A nanobody against a helix-turn-helix regulator

Our target is a helix-turn-helix transcriptional regulator from Bacillota, or possibly one domain of it.

Here is the target sequence: MALSDEIILIRKKGYCTQVEFAERIGVSFSTVNRWETGKMSPNVSTMKRLKAYCDALNIEFGNVEKAWLERESNPDENKENKK

And here is the nanobody we start from: EVQLQASGGGLVQAGGSLRLSCAASGRTLGLMQMAWFRQAPGKEREFVTAINLVNGSISYTDSVKGRFTISRDNAKNTVYLEMNSLKPEDTAVYYCATDLTVYFGVQRSESDYKYWGQGTQVTVSS

Co-folded model of the target and the binder:
Amino acid sequence: MALSDEIILIRKKGYCTQVEFAERIGVSFSTVNRWETGKMSPNVSTMKRLKAYCDALNIEFGNVEKAWLERESNPDENKENKK
Amino acid sequence: EVQLQASGGGLVQAGGSLRLSCAASGRTLGLMQMAWFRQAPGKEREFVTAINLVNGSISYTDSVKGRFTISRDNAKNTVYLEMNSLKPEDTAVYYCATDLTVYFGVQRSESDYKYWGQGTQVTVSS
């Protein structure tokens, strides 16, 4: 599954709306929306926060991590990170 | 919603010990931090100690270091405060608080905690 789909899945497994998820992770609502629509990838710091969220909820993080790592083999997906 | 029940308070003489409990119930999935605050008569509520429930990080306010110990029961959503060498200055209502926001250390401000218990009275006589 794409990284955006894996992020949606871990949010829904925690029974969070996008607003609640943003609050838990410590990012803006618009950041969560951009992750889930595939317009942005989490940076390393945010991936650590997503892992802590998953660990606190006993949600498997491996598929999110795999999708995030594989995003580097797709240079066009990384163009949004230059900002 | 998360509901917190603090218990274990009472009257003790200076130099004595007490153990407080904070039990969480309701939507306890994903709790990140548990903290103890206290409020003495006529004073603002102040931070005592907190534990990060994910990584185990602990912080104490200076006035309780070496005397108070926070711990957790992993099988229950319960955090304890072991209070030793109690002083009259420790007299207060002790509140437990919790929050869901991801954080890697421990947070020390009241505004960092969304859910609060009613508190338990601790009275230390001289």

The site we will look at is mostly helical. On one side, the target offers Glu20, Glu23, Arg24 and Ile25, followed by Gly26 in a loop. On the other, it offers Lys48, Arg49, Ala52, Tyr53, Asp55, Ala56 and Leu57.

Residues are numbered straight along each chain, not by an antibody scheme. All the structures here are computed, and the binding outcomes are judged from them rather than measured. Each trial makes a change to the best design so far, which we call the baseline. At the outset that is the starting nanobody, which has no reliable predicted position on the target.

Trial 1. We begin in the binder's CDR3, with tyrosine in place of Phe104, a residue we cannot yet assign any contacts. The variant's predicted affinity sinks below the baseline's. Tyrosine keeps the ring and adds a hydroxyl, but the complex remains uncertain, so we cannot say what that hydroxyl meets. We keep phenylalanine.

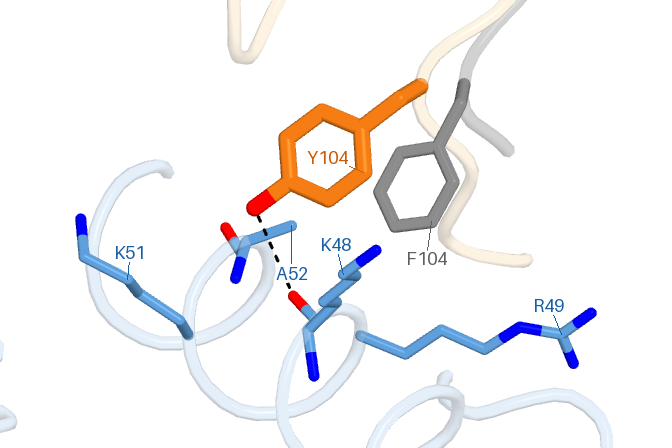
Tyrosine in place of Phe104 near the target's Lys48, Arg49, Lys51 and Ala52, with the old side chain gray, the new one orange and target residues blue. Throughout, dashed lines are the polar contacts of just the one model drawn; the discussion ignores those that don't recur across predictions.

Trial 2. Over in CDR1, we put tyrosine in place of Gly30, whose partners are likewise unknown. Engineered into the baseline, this change is predicted to loosen binding. A large ring now stands where there was no side chain, yet the nanobody still finds no definite placement, and we set the change aside.

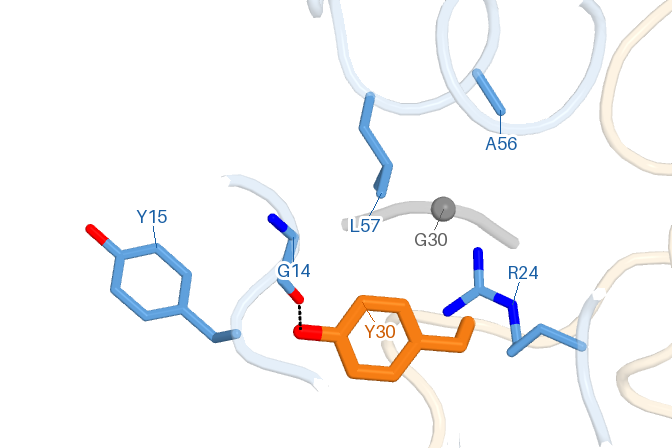
Tyrosine in place of Gly30, with the target's Tyr15, Arg24, Ala56 and Leu57.

Trial 3. Next comes glycine in place of Phe104, removing a side chain with no established contacts. In this variant, computed recognition of the target is poorer than in the baseline. Glycine gives up greasy surface and makes a loop more flexible. Either could matter, but the model is too uncertain to tell us.

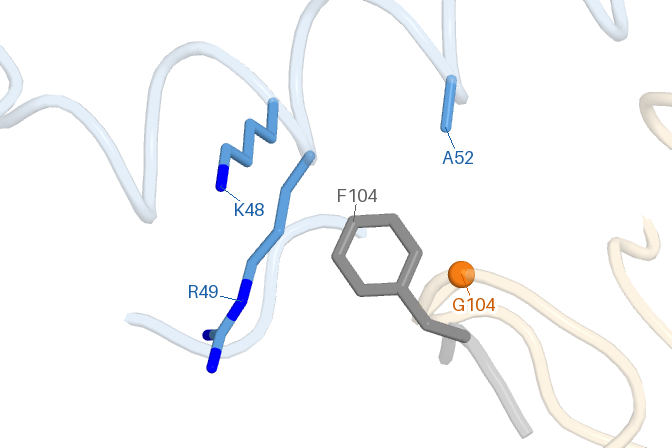
Glycine in place of Phe104, with the target's Lys48, Arg49 and Ala52.

Trial 4. Now we reverse a charge in CDR1, with glutamate in place of Arg27, which has no known partner at this stage. The variant's modelled affinity falls below the baseline's. The site carries both acidic and basic groups, and without a trustworthy complex we cannot tell which the glutamate faces. Arginine stays.

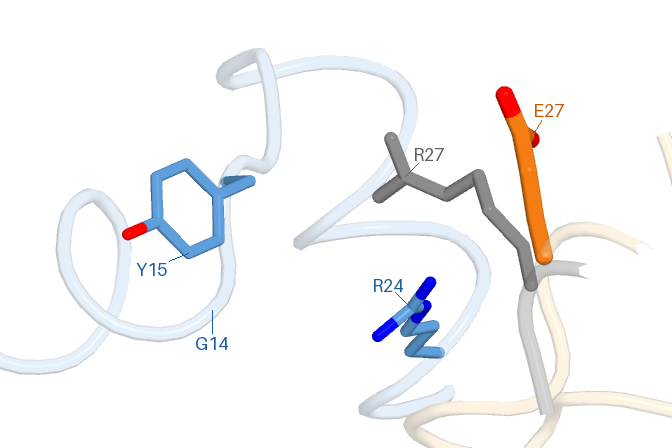
Glutamate in place of Arg27, with the target's Gly14, Tyr15 and Arg24.

Trial 5. We try valine in place of Phe104, still with no dependable view of what the ring touches. Built into the baseline, the change is expected to weaken binding. Valine is hydrophobic too, though shorter and branched close to the backbone. The docking stays unresolved, and all we can infer is that being greasy is not sufficient here.

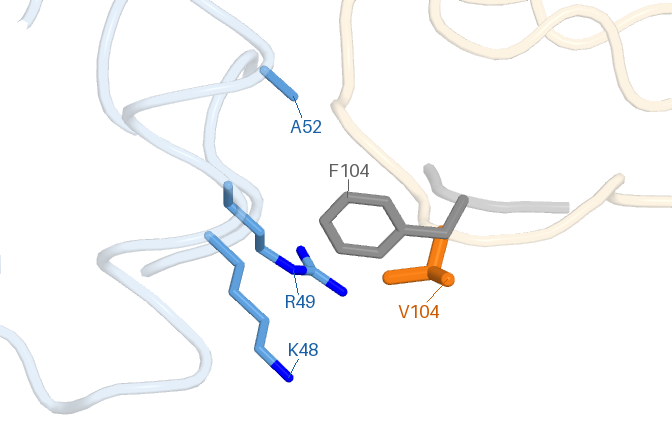
Valine in place of Phe104, with the target's Lys48, Arg49 and Ala52.

Trial 6. Back in CDR1, we have leucine in place of Gly30, whose surroundings remain undefined. Predicted recognition of the target is poorer than in the baseline. A flexible, greasy side chain fails to settle the complex, just as the aromatic one did, and we leave it behind.

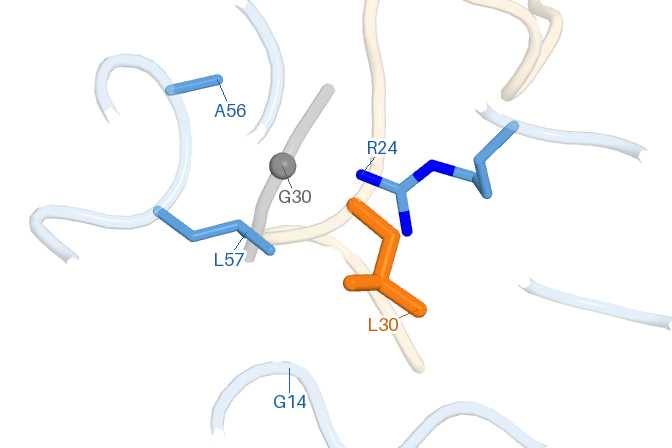
Leucine in place of Gly30, with the target's Gly14, Arg24, Ala56 and Leu57.

Trial 7. Here is aspartate in place of Gly30, putting a negative charge where we have no contacts to go on. This variant's affinity is predicted to drop below the baseline's. Aspartate could in principle pair with a target arginine or lysine, but no credible arrangement emerges to show such a pairing.

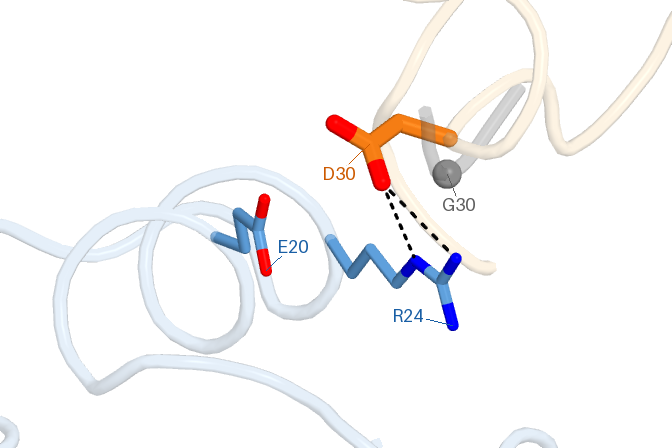
Aspartate in place of Gly30, with the old binder laid onto the new pose and the target's Glu20 and Arg24 drawn.

Trial 8. Then we take alanine in place of Gly30, adding just a methyl to this unplaced residue. Introduced into the baseline, it loosens modelled binding, and the placement is still in doubt. Aromatic, aliphatic, acidic and tiny side chains have now all fared worse than glycine. Perhaps the loop needs a backbone shape that glycine adopts most easily, though no contacts confirm that.

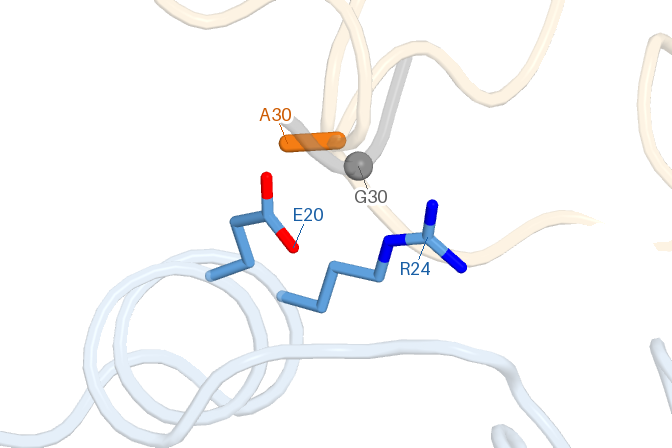
Alanine in place of Gly30, with the old binder laid onto the new pose and the target's Glu20 and Arg24 drawn.

Trial 9. In CDR3, we put phenylalanine in place of Val102, another residue without assigned partners. Recognition of the target is computed to be poorer than in the baseline. The ring may be too bulky for this position, but the complex is too ill-defined to show a clash. We are still holding the starting design.

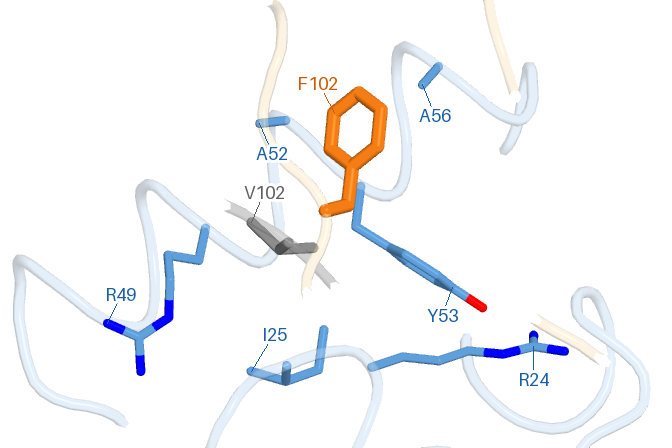
Phenylalanine in place of Val102, with the target's Arg24, Ile25, Arg49, Ala52, Tyr53 and Ala56.

Trial 10. Nearby in CDR3, we put tyrosine in place of Leu100, whose contacts are also unknown. The variant's predicted affinity rises above the baseline's. We now have a complex we can read, and in it Tyr100 lies against the target's Arg24. An aromatic face suits the flat, positively charged end of arginine in a way leucine cannot, which may help fix the nanobody in position. This becomes our baseline.

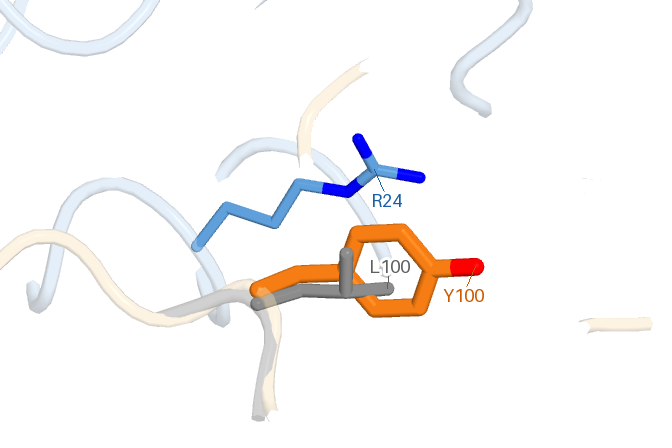
Tyrosine in place of Leu100, with the target's Arg24.

Trial 11. We try serine in place of Leu29, a CDR1 residue that only grazes the target's Arg24 and Leu57. Engineered into the baseline, this change is predicted to loosen binding greatly, and the nanobody loses its defined position. Such light contacts hardly explain so large an effect. Leucine may also support the shape of its loop, which a small polar residue would do poorly. We keep Leu29.

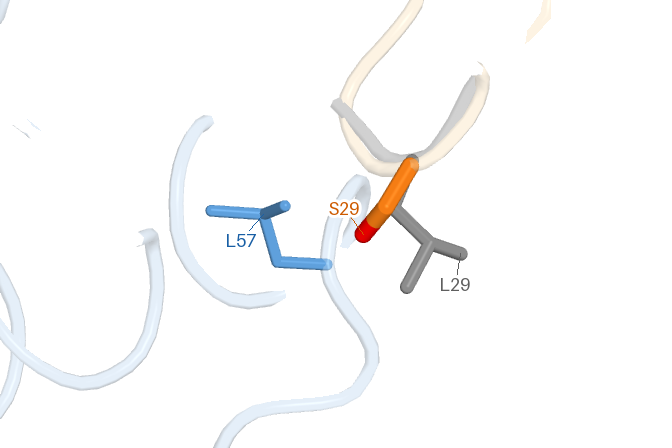
Serine in place of Leu29, with the variant laid onto the earlier design's pose and the target's Leu57 drawn.

Trial 12. Now we have leucine in place of Phe104, which in this baseline rests against the target's Lys48 and Arg49. Modelled recognition of the target improves over the baseline. Leu104 keeps both partners, and elsewhere the binder's Leu29 settles against the target's Leu57, and its Val54 against the target's Ala52. Leucine may fit the hydrocarbon stems of lysine and arginine better than a rigid ring, while reaching farther than valine or glycine. Be careful with that comparison, since the other replacements were made before Tyr100 arrived. We carry Leu104 forward.

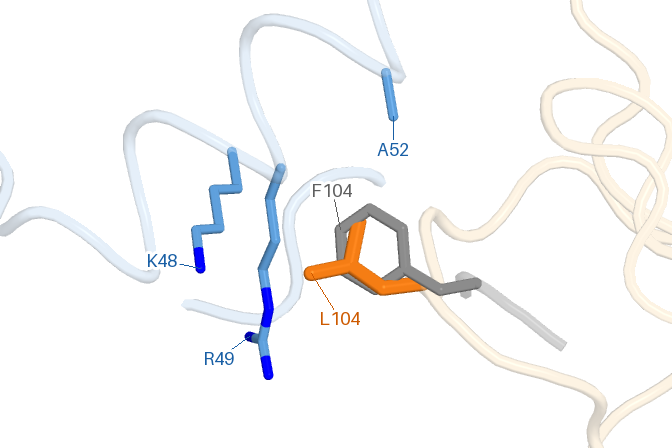
Leucine in place of Phe104, with the target's Lys48, Arg49 and Ala52.

Trial 13. On this baseline, we put serine in place of Leu29, which now packs against the target's Leu57. The variant's expected affinity sinks far below the baseline's, and no reliable complex remains. Two leucines side by side shield each other from water, and serine is probably too short and too polar to stand in. The baseline holds.

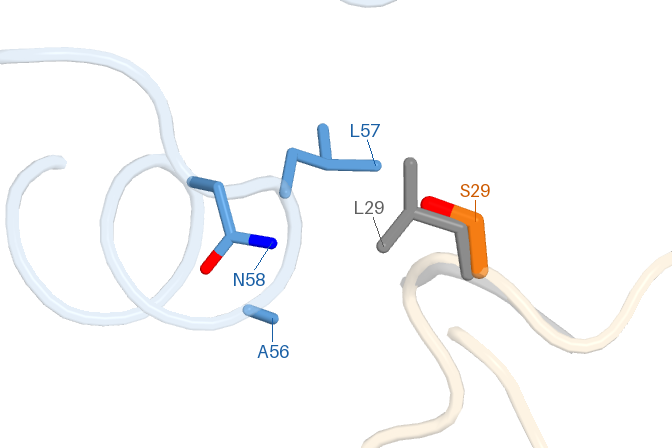
Serine in place of Leu29, with the variant laid onto the earlier design's pose and the target's Ala56, Leu57 and Asn58 drawn.

Trial 14. Next is phenylalanine in place of Arg27, which sits close to the like charge of the target's Arg24. Built into the baseline, the change sharply weakens predicted binding, and the docking becomes uncertain. You might have expected relief from removing a repulsion, so that contact does not explain the result. Since glutamate also fared worse, arginine's charge or reach may be useful here. We retain it.

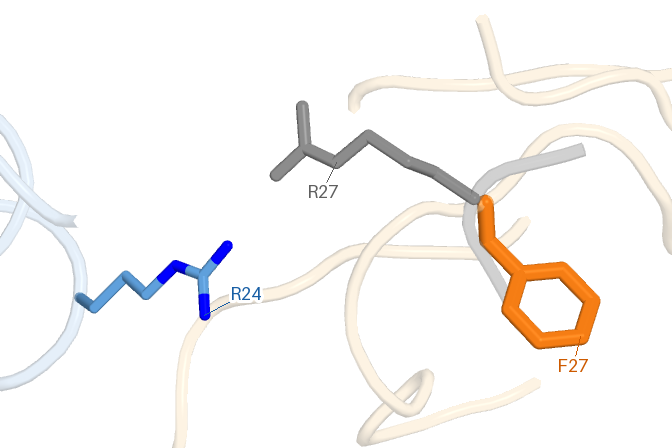
Phenylalanine in place of Arg27, with the variant laid onto the earlier design's pose and the target's Arg24 drawn.

Trial 15. Staying in CDR1, we put phenylalanine in place of Leu31, which just brushes the target's Ala56. Computed recognition of the target is far poorer than in the baseline, and the model no longer places the nanobody with confidence. The ring might disturb the loop's own packing, though the faint contact with the target gives us little to go on. Leucine stays.

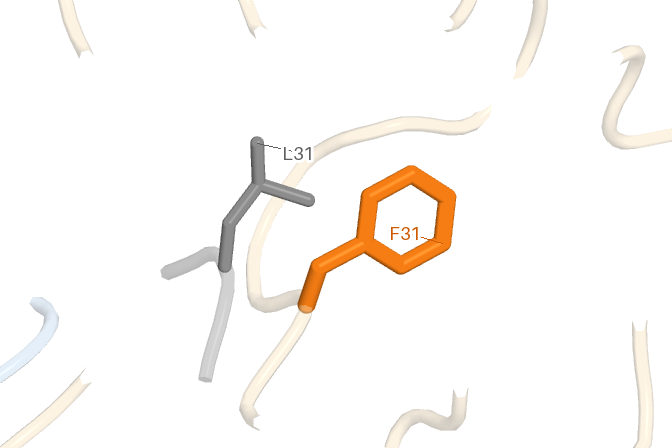
Phenylalanine in place of Leu31, with no target residue close enough to be drawn.

Trial 16. In CDR3, we try alanine in place of Tyr103, which makes no consistent contact with the target. This variant's predicted affinity climbs above the baseline's. Ala103 has no regular partner either, but next door the backbone of Val102 gains a hydrogen bond to the target's Arg49. The benefit therefore looks indirect, as though shedding the ring lets the loop sit more favorably. Ala103 joins the baseline.

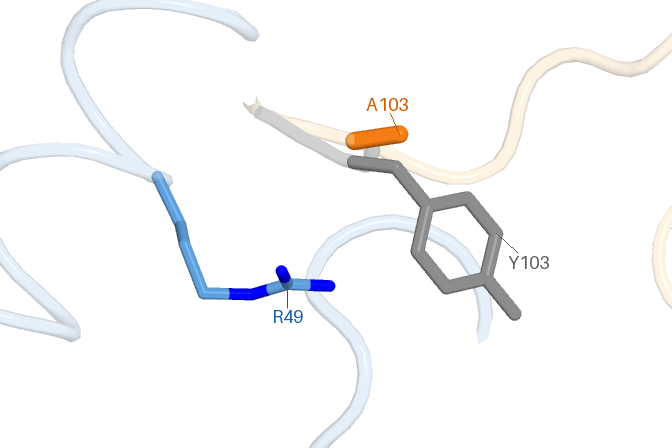
Alanine in place of Tyr103, with the target's Arg49.

Trial 17. With CDR3 altered, we put serine in place of Leu29, which still leans on the target's Leu57. Introduced into the baseline, it is expected to loosen binding severely, and the complex again loses definition. We have seen this in three backgrounds, which strengthens the inference that a hydrophobic side chain here supports the interface, the loop or both. We keep leucine.

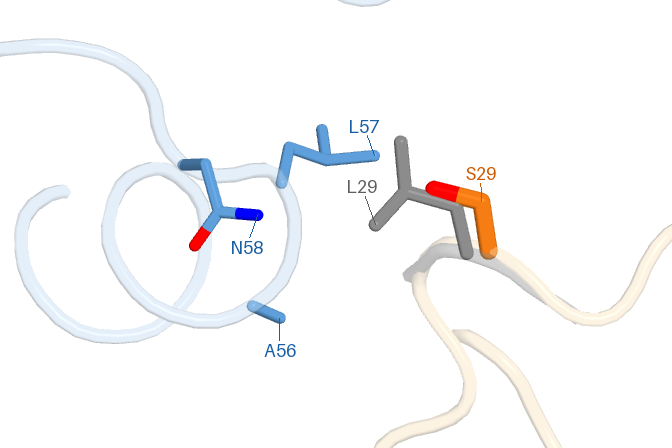
Serine in place of Leu29, with the variant laid onto the earlier design's pose and the target's Ala56, Leu57 and Asn58 drawn.

Trial 18. Toward the end of CDR3, we have arginine in place of Lys114, a residue with no lasting hold on the target. Predicted recognition is much poorer than in the baseline, and the nanobody's placement turns unreliable. The positive charge is preserved and there was no steady contact to lose, so the contacts leave this unexplained. Lysine remains.

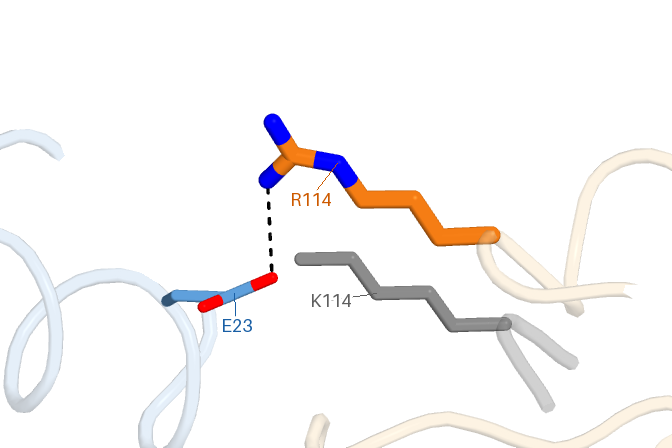
Arginine in place of Lys114, with the target's Glu23.

Trial 19. In CDR1, we put proline in place of Met32, which lightly touches the target's Ala52 and Ala56. The variant's modelled affinity rises above the baseline's. Pro32 has no steady contact of its own, but the interface rearranges. The binder's Arg27 gains a salt bridge with the target's Glu23, and the backbones of Leu29 and Gly30 gain hydrogen bonds to the target's Arg24. In exchange, Gly30 loses its backbone hydrogen bond with the target's Ala56, and Val102 stops packing against the target's Arg24 and Ile25. Proline restricts the backbone, and plausibly steers CDR1 into a shape that suits Glu23 and Arg24. We keep it.

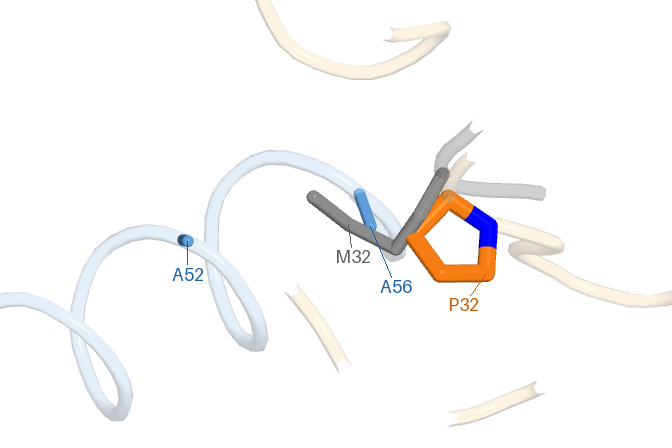
Proline in place of Met32, with the target's Ala52 and Ala56.

That gives us the best design of the run, carrying Pro32, Tyr100, Ala103 and Leu104. It is predicted to bind far better than the starting nanobody, and its interface is modelled with confidence.

Here is its sequence: EVQLQASGGGLVQAGGSLRLSCAASGRTLGLPQMAWFRQAPGKEREFVTAINLVNGSISYTDSVKGRFTISRDNAKNTVYLEMNSLKPEDTAVYYCATDYTVALGVQRSESDYKYWGQGTQVTVSS

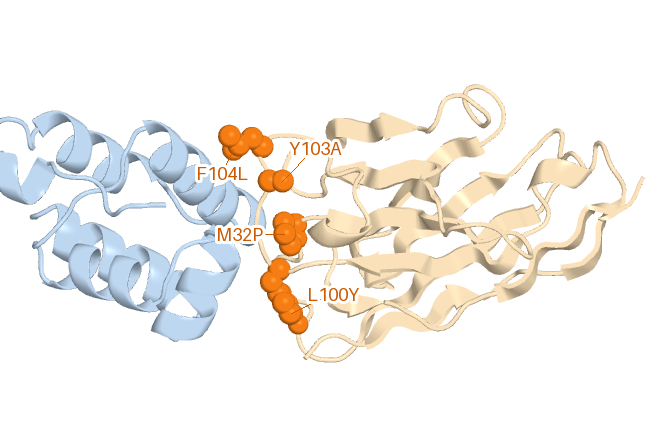
The whole final complex, with the target pale blue, the binder pale orange and the side chains that differ from the start as orange spheres.

So what does this target want? The predictions favor a binder organized around the target's Glu23 and Arg24. An aromatic side chain, Tyr100, lies against both. The backbones of the binder's Leu29, Gly30 and Val102 hydrogen-bond with Arg24, and its Thr101 bonds to the backbone of Glu23. A long positive side chain, Arg27, pairs with Glu23, despite the like charge of Arg24 nearby.

Across the rest of the site, the predictions favor modest aliphatic side chains. The binder's Leu29 meets the target's Leu57, and its Leu104 meets Lys48. Its Val102 sits against the target's Arg49, Ala52 and Tyr53, while Val54 in CDR2 covers Asp55 and Ala56. Val54 and Thr101 were never varied, so their roles rest on the modelled structure alone. Loop shape seems to count as well, with glycine favored at binder position 30, proline at 32 and alanine at 103.

The predictions argue most strongly against serine at binder position 29, phenylalanine at 27 or 31, and arginine at 114. They also disfavor glutamate at 27, phenylalanine at 102, the side chains tried at 30, and tyrosine, glycine or valine at 104, although those trials all predate a well-defined complex. What they favor, then, is a ring against the target's Arg24, compact hydrophobic packing beside it, and loops shaped to offer their backbones for hydrogen bonding.